Antibody Fv variants against the toxin RelE

The target is the bacterial addiction module toxin RelE: MQLLGKNIVDEFKKKHPTSRKALDRWMKLIEGTEFKNPQDIKQIFGGNVDFVGGQTVFDVGGNKVRAITKIAFGMKVVLVTHVLTHTEYDKDKWKE

The starting Fv, numbered sequentially along each chain: VH: QVQLQESGPGLVKPSQTLSLTCSFSGFDTTPDYVLIGWIRQPSGKGLEWLAYIYLTGRKFYNPSLKSRLTISKDTSKNQVSLKITSVTAADTAVYFCARLVDFAIAYWGQGTLVTVSS VL: DIQMTQSTSSLSASVGDRVTITCRASQRIGGKFAWYQQKPGKAVKLLIYYASKLQSGVPSRFSGSGSGTDYTLTISSLQQEDFATYFCQQNFDLPYTFGQGTKLEIK

This is the structural model for those sequences.
């Protein structure tokens, strides 16, 4: 898939250097894999992915970081809209 | 405020190339996810997707028209252009510039009528 | 290609009525679906995206629902300004396709 919104990931990595390696591995996995439907995503990520209100939420770095995305399967795009700590994610502001 | 404005020739002769330009403003154009495109509507008929372009350069074309379409960008001018070669009367339509947000067409231009006639 | 079918081409209703417009996809599209409003001589307006999410600035009398292949737009209390043609669209797979439209006429 093509990963878009990389500036949002890069900004988070600057503020949270301990998450850099986990986010880099996640980005490589997204870019190295083609998903045709949500089942393909679930097969790869298992319990580390949830589908919430038209959004696909990835657990990155062992429940420390959430990457919130929107996916266009026809265009083969994963768009990052937010990268949040566990605490920020639980506040649900990203759903607004 | 998001603004999209189409510019086109009004009248084009059969077999010629139709050229359209969309000028846009009122939003941040620097992100890698900015997506602009073209939709058309023949008089009294439905809507037809033509092409999308990311301002980073990746392009998508309607396969039924792909051989005749060219979409391009000029990021220094905040413009996206569409060319349709070898036009016929079937290409007579209102042409809309479109900006996609979250893969939906969140903003539409007012449209520009192009008539293909001898 | 994914075909989008609006079974009703024209619908008449009175101000204050509850109105429902339907659209069917030729395959499951996972909620990758939008509704648009077109008034004569005006730009097209996004109403609903991702099947049920209301676009900013759209009145709350508009709502969307559906899943799989069957989707609906509902206007809970029709207003005079709602006279328009309504188009559905799928954005699940290329080429992105529209329904043929449903013209809503005020009695």
């Amino acid at each position: 898939m093509q990963l878009l919104g990389k500036n949002i990931v890069d900004e988070f990595k600057k503020k949270h250097p301990t998450s850099r390696k986990a986010l880099d591995r996640w980005m490589k996995l997204i870019e190295g894999t083609e998903f045709k439907n949500p089942q393909d995503i679930k097969q790869i990520f298992g319990g580390n992915v949830d589908f919430v209100g038209g959004q696909t939420v990835f657990d990155v770095g062992g429940n420390k970081v959430r990457a919130i995305t929107k996916i266009a399967f026809g265009m083969k795009v994963v768009l990052v809209t937010h990268v949040l700590t566990h605490t920020e994610y639980d506040k649900d502001k990203w759903k607004e | 405020q998001v603004q999209l404005q189409e510019s086109g020739p009004g009248l084009v002769k059969p077999s010629q190339t139709l050229s359209l330009t969309c000028s846009f403003s009122g939003f941040d154009t620097t992100p890698d996810y900015v997506l602009i495109g073209w939709i058309r509507q023949p008089s009294g008929k439905g809507l037809e997707w033509l092409a999308y372009i990311y301002l980073t350069g990746r392009k998508f074309y309607n396969p039924s028209l792909k051989s005749r379409l060219t979409i391009s960008k000029d990021t220094s001018k905040n413009q996206v252009s569409l060319k349709i070669t070898s036009v016929t009367a079937a290409d007579t339509a209102v042409y809309f510039c479109a900006r996609l947000v979250d893969f939906a067409i969140a903003y539409w231009g007012q449209g520009t009528l192009v008539t293909v006639s001898s | 290609d994914i075909q989008m079918t609006q079974s009703t081409s024209s619908l008449s209703a009175s101000v204050g009525d509850r109105v429902t417009i339907t659209c069917r996809a030729s395959q499951r599209i996972g909620g990758k679906f939008a509704w648009y409003q077109q008034k004569p001589g005006k730009a097209v307006k996004l109403l609903i995206y991702y099947a049920s999410k209301l676009q900013s600035g759209v009145p709350s009398r508009f709502s969307g629902s559906g899943s799989g292949t069957d989707y609906t737009l509902t206007i809970s209390s029709l207003q005079q300004e709602d006279f328009a043609t309504y188009f559905c669209q799928q954005n699940f797979d290329l080429p992105y396709t529209f329904g043929q439209g449903t013209k809503l006429e005020i009695k």

Every structure and binding outcome here is a prediction, with no experimental measurement behind it.

1. Q: In which direction does light-chain K32→Y push binding? A: Sharply upward, by prediction, and this variant becomes the baseline. In CDR-L1, lysine and tyrosine both hydrogen-bond to the backbone of target I71 and lie against F73. Since the partners are unchanged, the likely advantage is that an aromatic ring suits F73 better than a flexible, charged chain does.

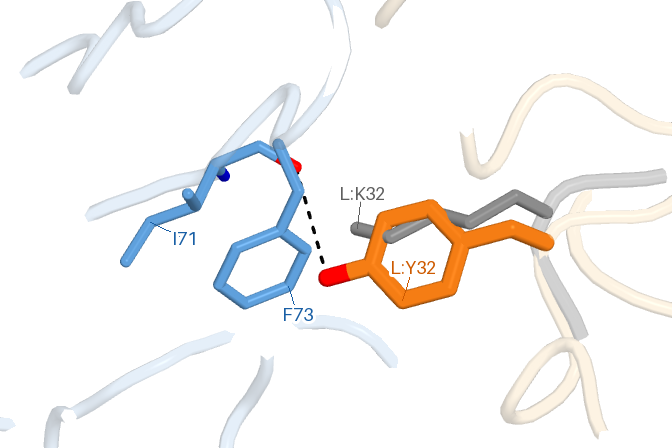
Light-chain K32→Y is shown beside target I71 and F73, with the old side chain gray, the new one orange and target residues blue. The close-ups each come from a single predicted structure, whose polar contacts are dashed; the text follows the consensus of the predictions, so the two can differ.

2. Q: I need a binder at least as good as the baseline. Does light-chain D93→N clear that bar? A: Yes, it is predicted to match the baseline, which stays as it is. Either side chain at this CDR-L3 position only grazes target G74, so the charge seems to matter little.

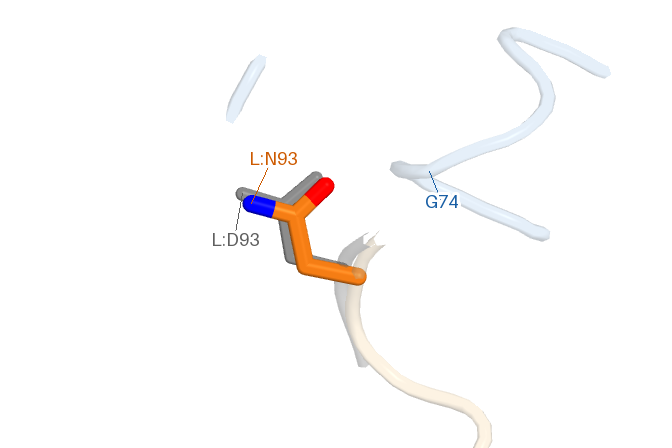
Light-chain D93→N is shown near target G74.

3. Q: Which better describes heavy-chain Y52→R: a stronger binder than the baseline, or a weaker one? A: A far weaker one, as modelled. The CDR-H2 tyrosine lightly touches target M75, while the arginine variant cannot be placed reliably. A charge may be unwelcome beside this nonpolar side chain, but there are no dependable contacts to show it.

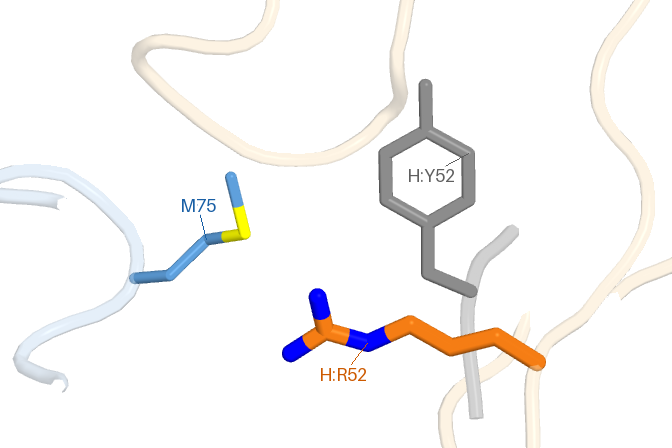
Heavy-chain Y52→R is shown with target M75.

4. Q: Can I order heavy-chain A104→Y without worrying about losing binding? A: Yes, binding is expected to improve, and the mutation is carried forward. Neither residue at this CDR-H3 position keeps a steady hold on the target. Neighbouring heavy-chain F103 picks up target L79, while light-chain Y32 loses its hydrogen bond to target I71. The benefit may be indirect, perhaps through the shape of the loop.

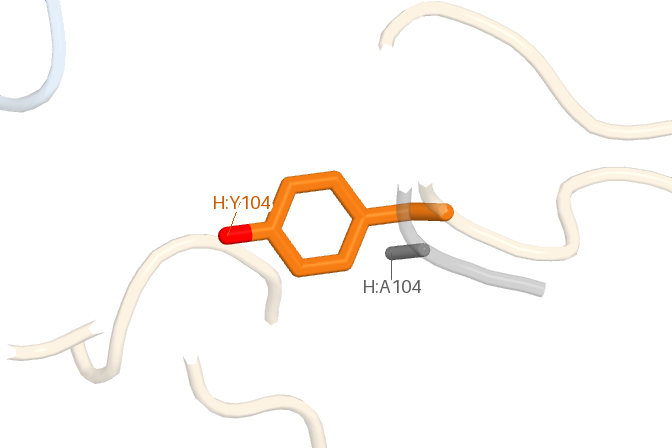
Heavy-chain A104→Y is shown with no target residue close enough to draw.

5. Q: Could you check whether heavy-chain D32→R gives the target a stronger partner than the baseline? A: No, it gives a weaker one in the prediction. The CDR-H1 aspartate rests against target L4 and hydrogen-bonds to the backbone of G5. Arginine keeps neither contact, plausibly because its long side chain donates hydrogen bonds where a short acceptor fits.

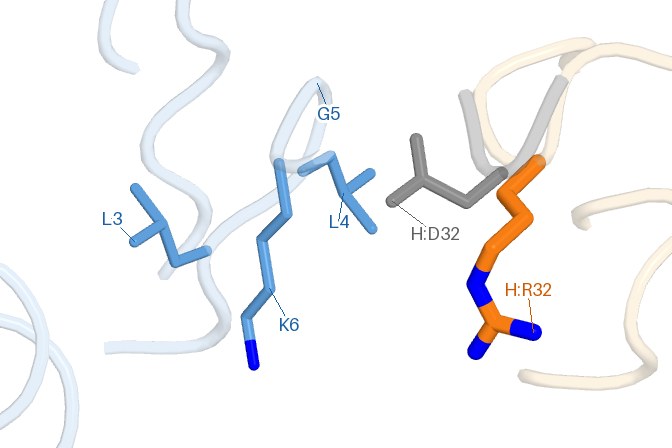
Heavy-chain D32→R is shown beside target L3, L4, G5 and K6.

6. Q: In which direction does heavy-chain Y52→I + light-chain D93→I push binding? A: Steeply downward, as computed. Heavy-chain I52 meets target M75 more fully than the tyrosine does, but light-chain Y96 loses its contact with that methionine. Light-chain I93, like the aspartate, only brushes target G74. Disturbed packing around M75 is a possible cause, though neither mutation is tested alone.

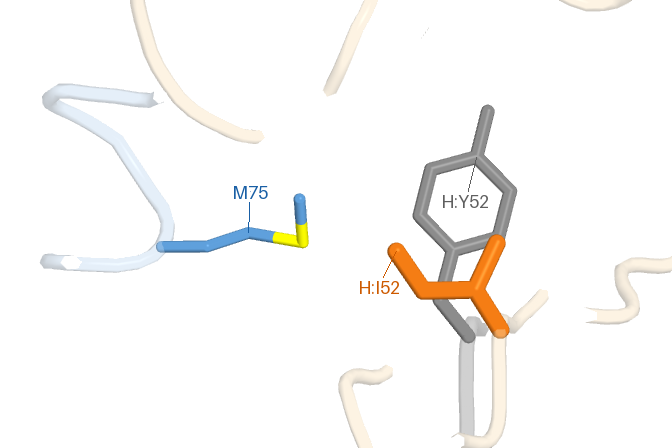
Heavy-chain Y52→I is shown with target M75.

7. Q: I need at least the baseline's binding. Does light-chain Y96→L deliver it? A: Yes, predicted binding is about equal, and the baseline stands. This CDR-L3 position lets go of target M75, as does heavy-chain F103, while heavy-chain Y52 and Y54 close in on it. The surrounding rings appear able to cover for one another.

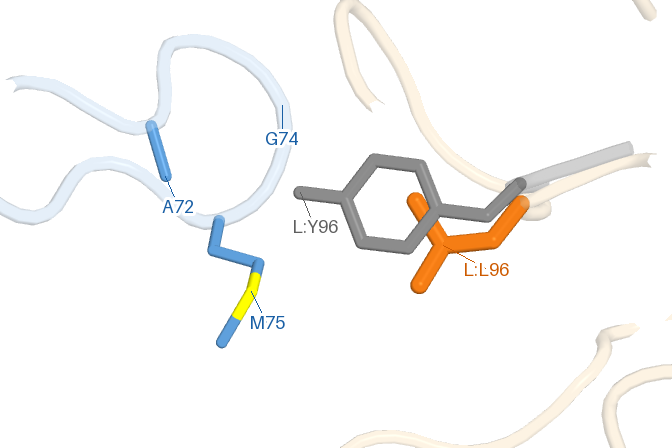
Light-chain Y96→L is shown near target A72, G74 and M75.

8. Q: Is heavy-chain F60→Y a stronger binder than the baseline, or a weaker one? A: Neither; it is modelled as equivalent and is not kept. The CDR-H2 ring still lies against target M75, and the new hydroxyl bonds to that residue's backbone. The bond may only repay the cost of taking the hydroxyl out of water.

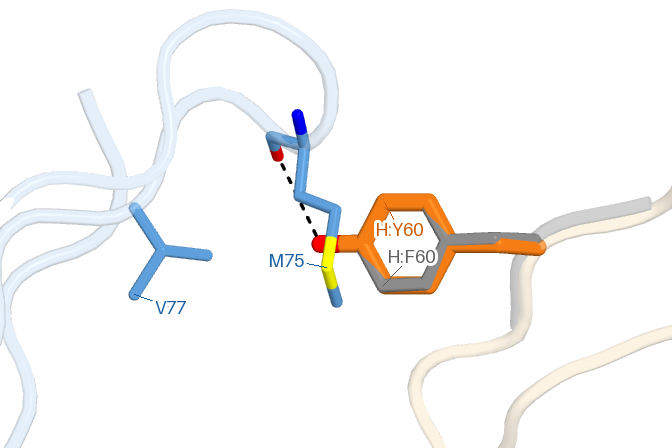
Heavy-chain F60→Y is shown with target M75 and V77.

9. Q: Can I order heavy-chain D32→L without risking binding? A: No, predicted binding drops. Leucine gives up the aspartate's contact with target L4 and its bond to the G5 backbone, and merely skims N7. It is close to aspartate in size, which suggests that the missing polar group matters.

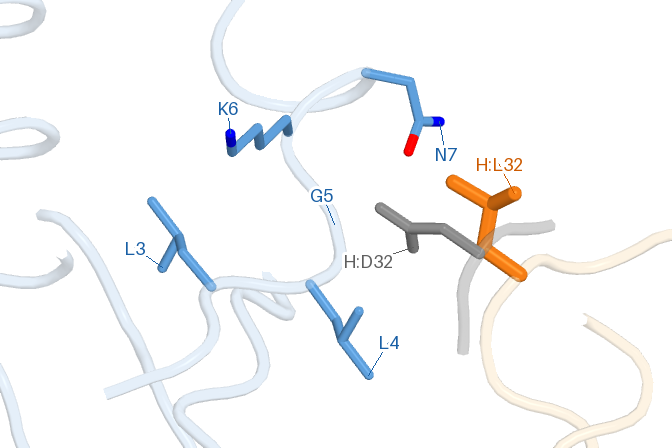
Heavy-chain D32→L is shown beside target residues L3 through N7.

10. Q: If you have time, could you check whether heavy-chain Y33→D makes a stronger partner than the baseline? A: No, an equivalent one by prediction, so tyrosine stays. The CDR-H1 ring covers target L4, G5 and L79, and aspartate still reaches both leucines. A large ring appears dispensable here.

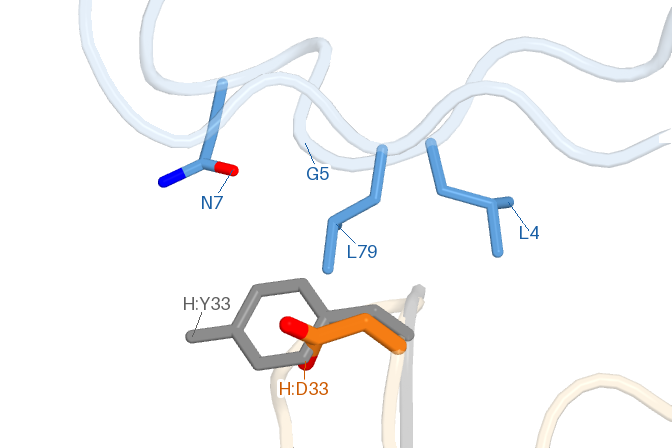
Heavy-chain Y33→D is shown with target L4, G5, N7 and L79.

11. Q: Which way does light-chain Y32→F + Y96→H move binding? A: Upward in the prediction, and the pair joins the baseline. Light-chain F32 stays against target F73, shedding a hydroxyl at a position that no longer bonds to target I71. Light-chain H96 holds target M75 with a smaller ring; heavy-chain Y52 and Y54 gain contact with that methionine as heavy-chain F103 loses it. Packing may be better overall, but neither mutation can be credited separately.

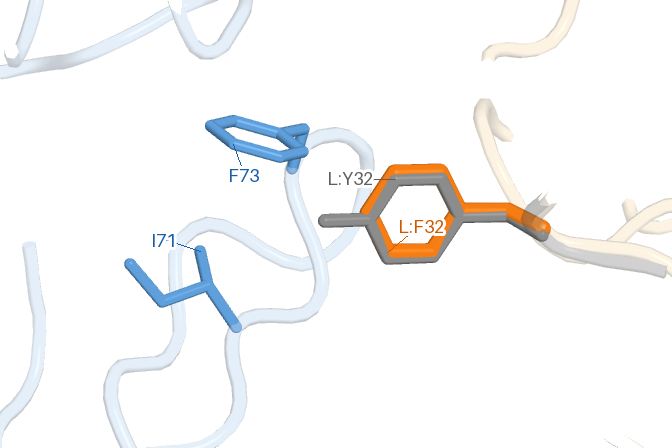
Light-chain Y32→F is shown beside target I71 and F73.

12. Q: I need a binder no worse than the baseline. Does heavy-chain Y54→S qualify? A: No, it is predicted to fall short. The CDR-H2 tyrosine spans target L4, M75 and V77, whereas serine makes no lasting contact. Heavy-chain D32 and R58 also lose bonds to the target backbone. Serine is probably too small and polar to cover this hydrophobic patch.

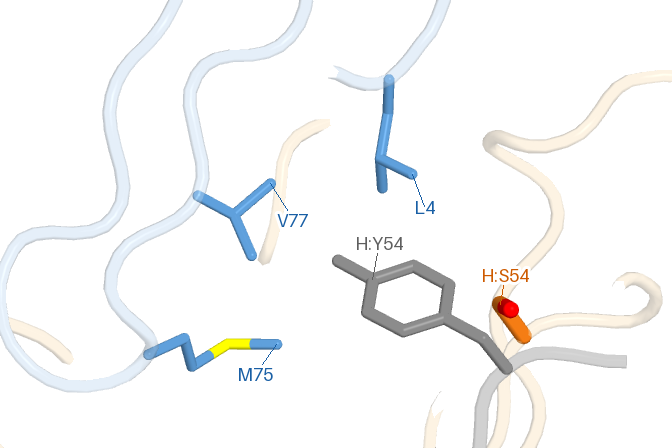
Heavy-chain Y54→S is shown with target L4, M75 and V77.

13. Q: Which better describes heavy-chain Y33→F: stronger than the baseline, or weaker? A: Neither; computed binding is about the same, and the baseline is unchanged. Like aspartate at this position, phenylalanine keeps target L4 and L79 and loses G5. The tyrosine hydroxyl seems to add little.

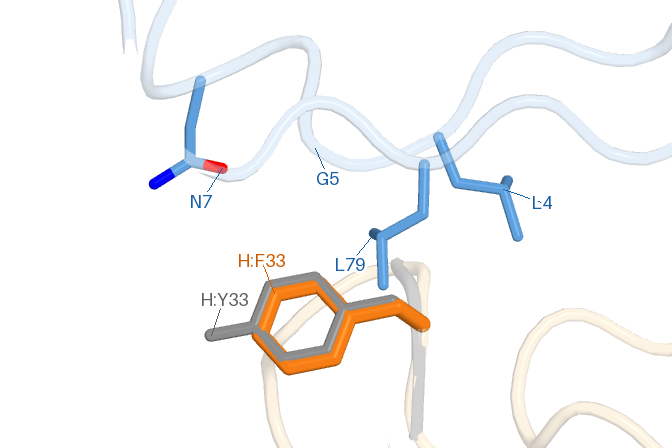
Heavy-chain Y33→F is shown with target L4, G5, N7 and L79.

14. Q: Can I order light-chain F32→D without fear of losing binding? A: No, binding is expected to fall. Aspartate trades the ring's contact with target F73 for a salt bridge to target K70, and heavy-chain D102 no longer packs against that lysine. A second acid for K70 apparently cannot replace the aromatic contact.

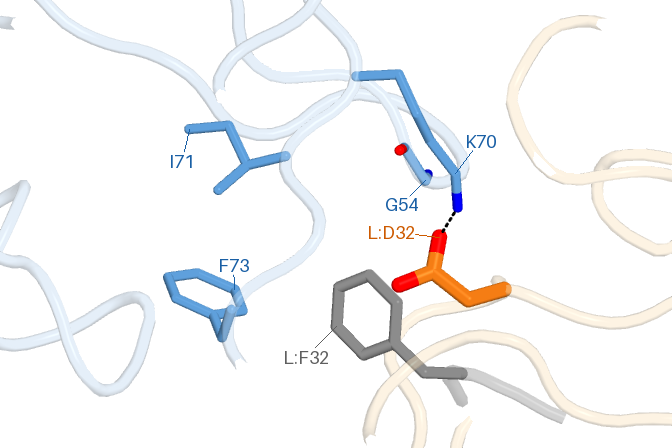
Light-chain F32→D is shown with target G54, K70, I71 and F73.

15. Q: Could you check whether heavy-chain D32→L, made on the present baseline, gives the target a stronger partner? A: No, a weaker one again, as modelled. The aspartate now bonds to the backbones of both target G5 and K6 while touching L4. Leucine's side chain cannot form such bonds and finds no stable contact in their place.

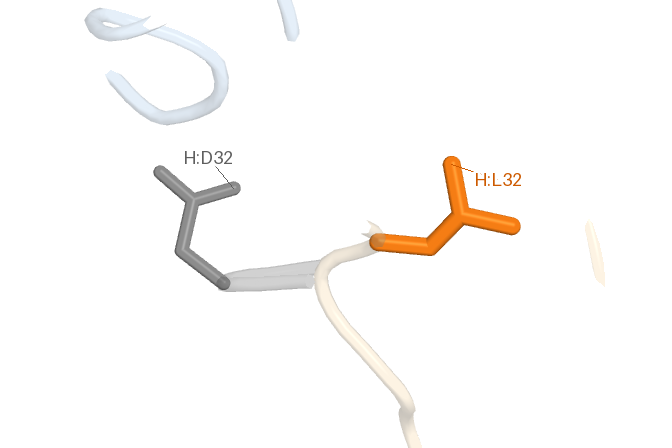
Heavy-chain D32→L is shown with the old binder laid onto the new pose and no target residue near enough to draw.

16. Q: In which direction does heavy-chain F60→Y push binding from the present baseline? A: Nowhere; predicted binding stays put, and phenylalanine remains. Tyrosine again keeps the packing on target M75 and bonds to its backbone, but heavy-chain R58 loses its own bond there. One bond may simply replace the other.

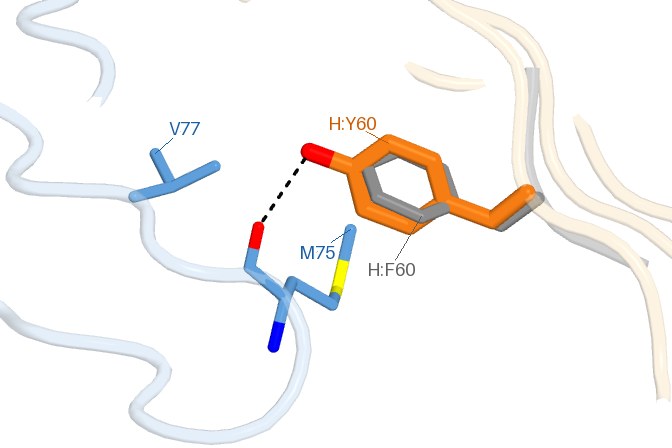
Heavy-chain F60→Y is shown beside target M75 and V77.

17. Q: I need a binder at least as good as the baseline. Does heavy-chain F103→T + light-chain F32→I clear that bar? A: No, the prediction puts it far below. In CDR-H3, F103 reaches target K70, I71, A72, V77 and L79, of which threonine retains only A72. Light-chain I32 still meets target F73, though without a ring. Losing the broad CDR-H3 contact is a plausible cause, but the trial does not separate the two mutations.

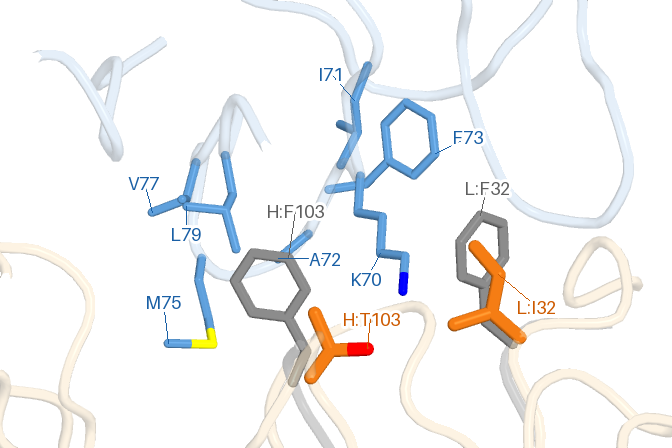
Heavy-chain F103→T + light-chain F32→I is shown with target K70, I71, A72, F73, M75, V77 and L79.

18. Q: Is heavy-chain D32→Y a stronger binder than the baseline, or a weaker one? A: A weaker one, by prediction. Tyrosine lies against target L4, G5 and L79 and bonds to the V80 backbone, but forfeits the aspartate's bonds to G5 and K6. Heavy-chain Y54 also slips off target V77. The wider contact seems not to repay these losses.

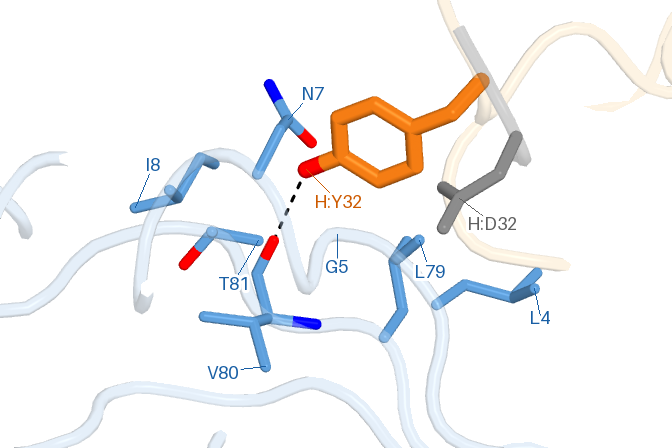
Heavy-chain D32→Y is shown with target residues including L4, G5, L79 and V80.

The best design is the variant from trial 11, predicted to bind far better than the start. Relative to that start, it carries heavy-chain A104→Y + light-chain K32→F + light-chain Y96→H.

Its sequence is: VH: QVQLQESGPGLVKPSQTLSLTCSFSGFDTTPDYVLIGWIRQPSGKGLEWLAYIYLTGRKFYNPSLKSRLTISKDTSKNQVSLKITSVTAADTAVYFCARLVDFYIAYWGQGTLVTVSS VL: DIQMTQSTSSLSASVGDRVTITCRASQRIGGFFAWYQQKPGKAVKLLIYYASKLQSGVPSRFSGSGSGTDYTLTISSLQQEDFATYFCQQNFDLPHTFGQGTKLEIK

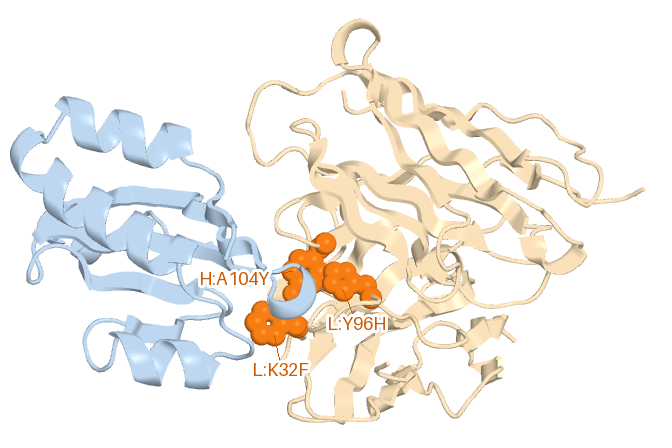
The whole final complex is shown with the target pale blue, the binder pale orange and the side chains that differ from the start as orange spheres.

What does RelE want from a binder? The predictions favor aromatic cover for its nonpolar surface: a ring at light-chain position 32 against target F73, heavy-chain Y54 across target L4, M75 and V77, and probably heavy-chain F103 over the strands bearing target A72 and V77. They also favor tyrosine over alanine at heavy-chain position 104, despite its lack of steady target contact. Target M75 sits among several side chains, including heavy-chain Y52 and F60 and light-chain H96.

Among polar residues, the predictions favor heavy-chain D32, bonded to the target backbone at G5 and K6, over arginine, leucine or tyrosine. Heavy-chain R58 and D102 pair with target Q2 and K70 respectively, though no trial tests them directly. Heavy-chain positions 33 and 60 and light-chain positions 93 and 96 each tolerate some change. The computed outcomes argue against arginine at heavy-chain position 52, serine at heavy-chain position 54 and a charge at light-chain position 32, and against assuming that a new hydrogen bond or salt bridge will strengthen binding.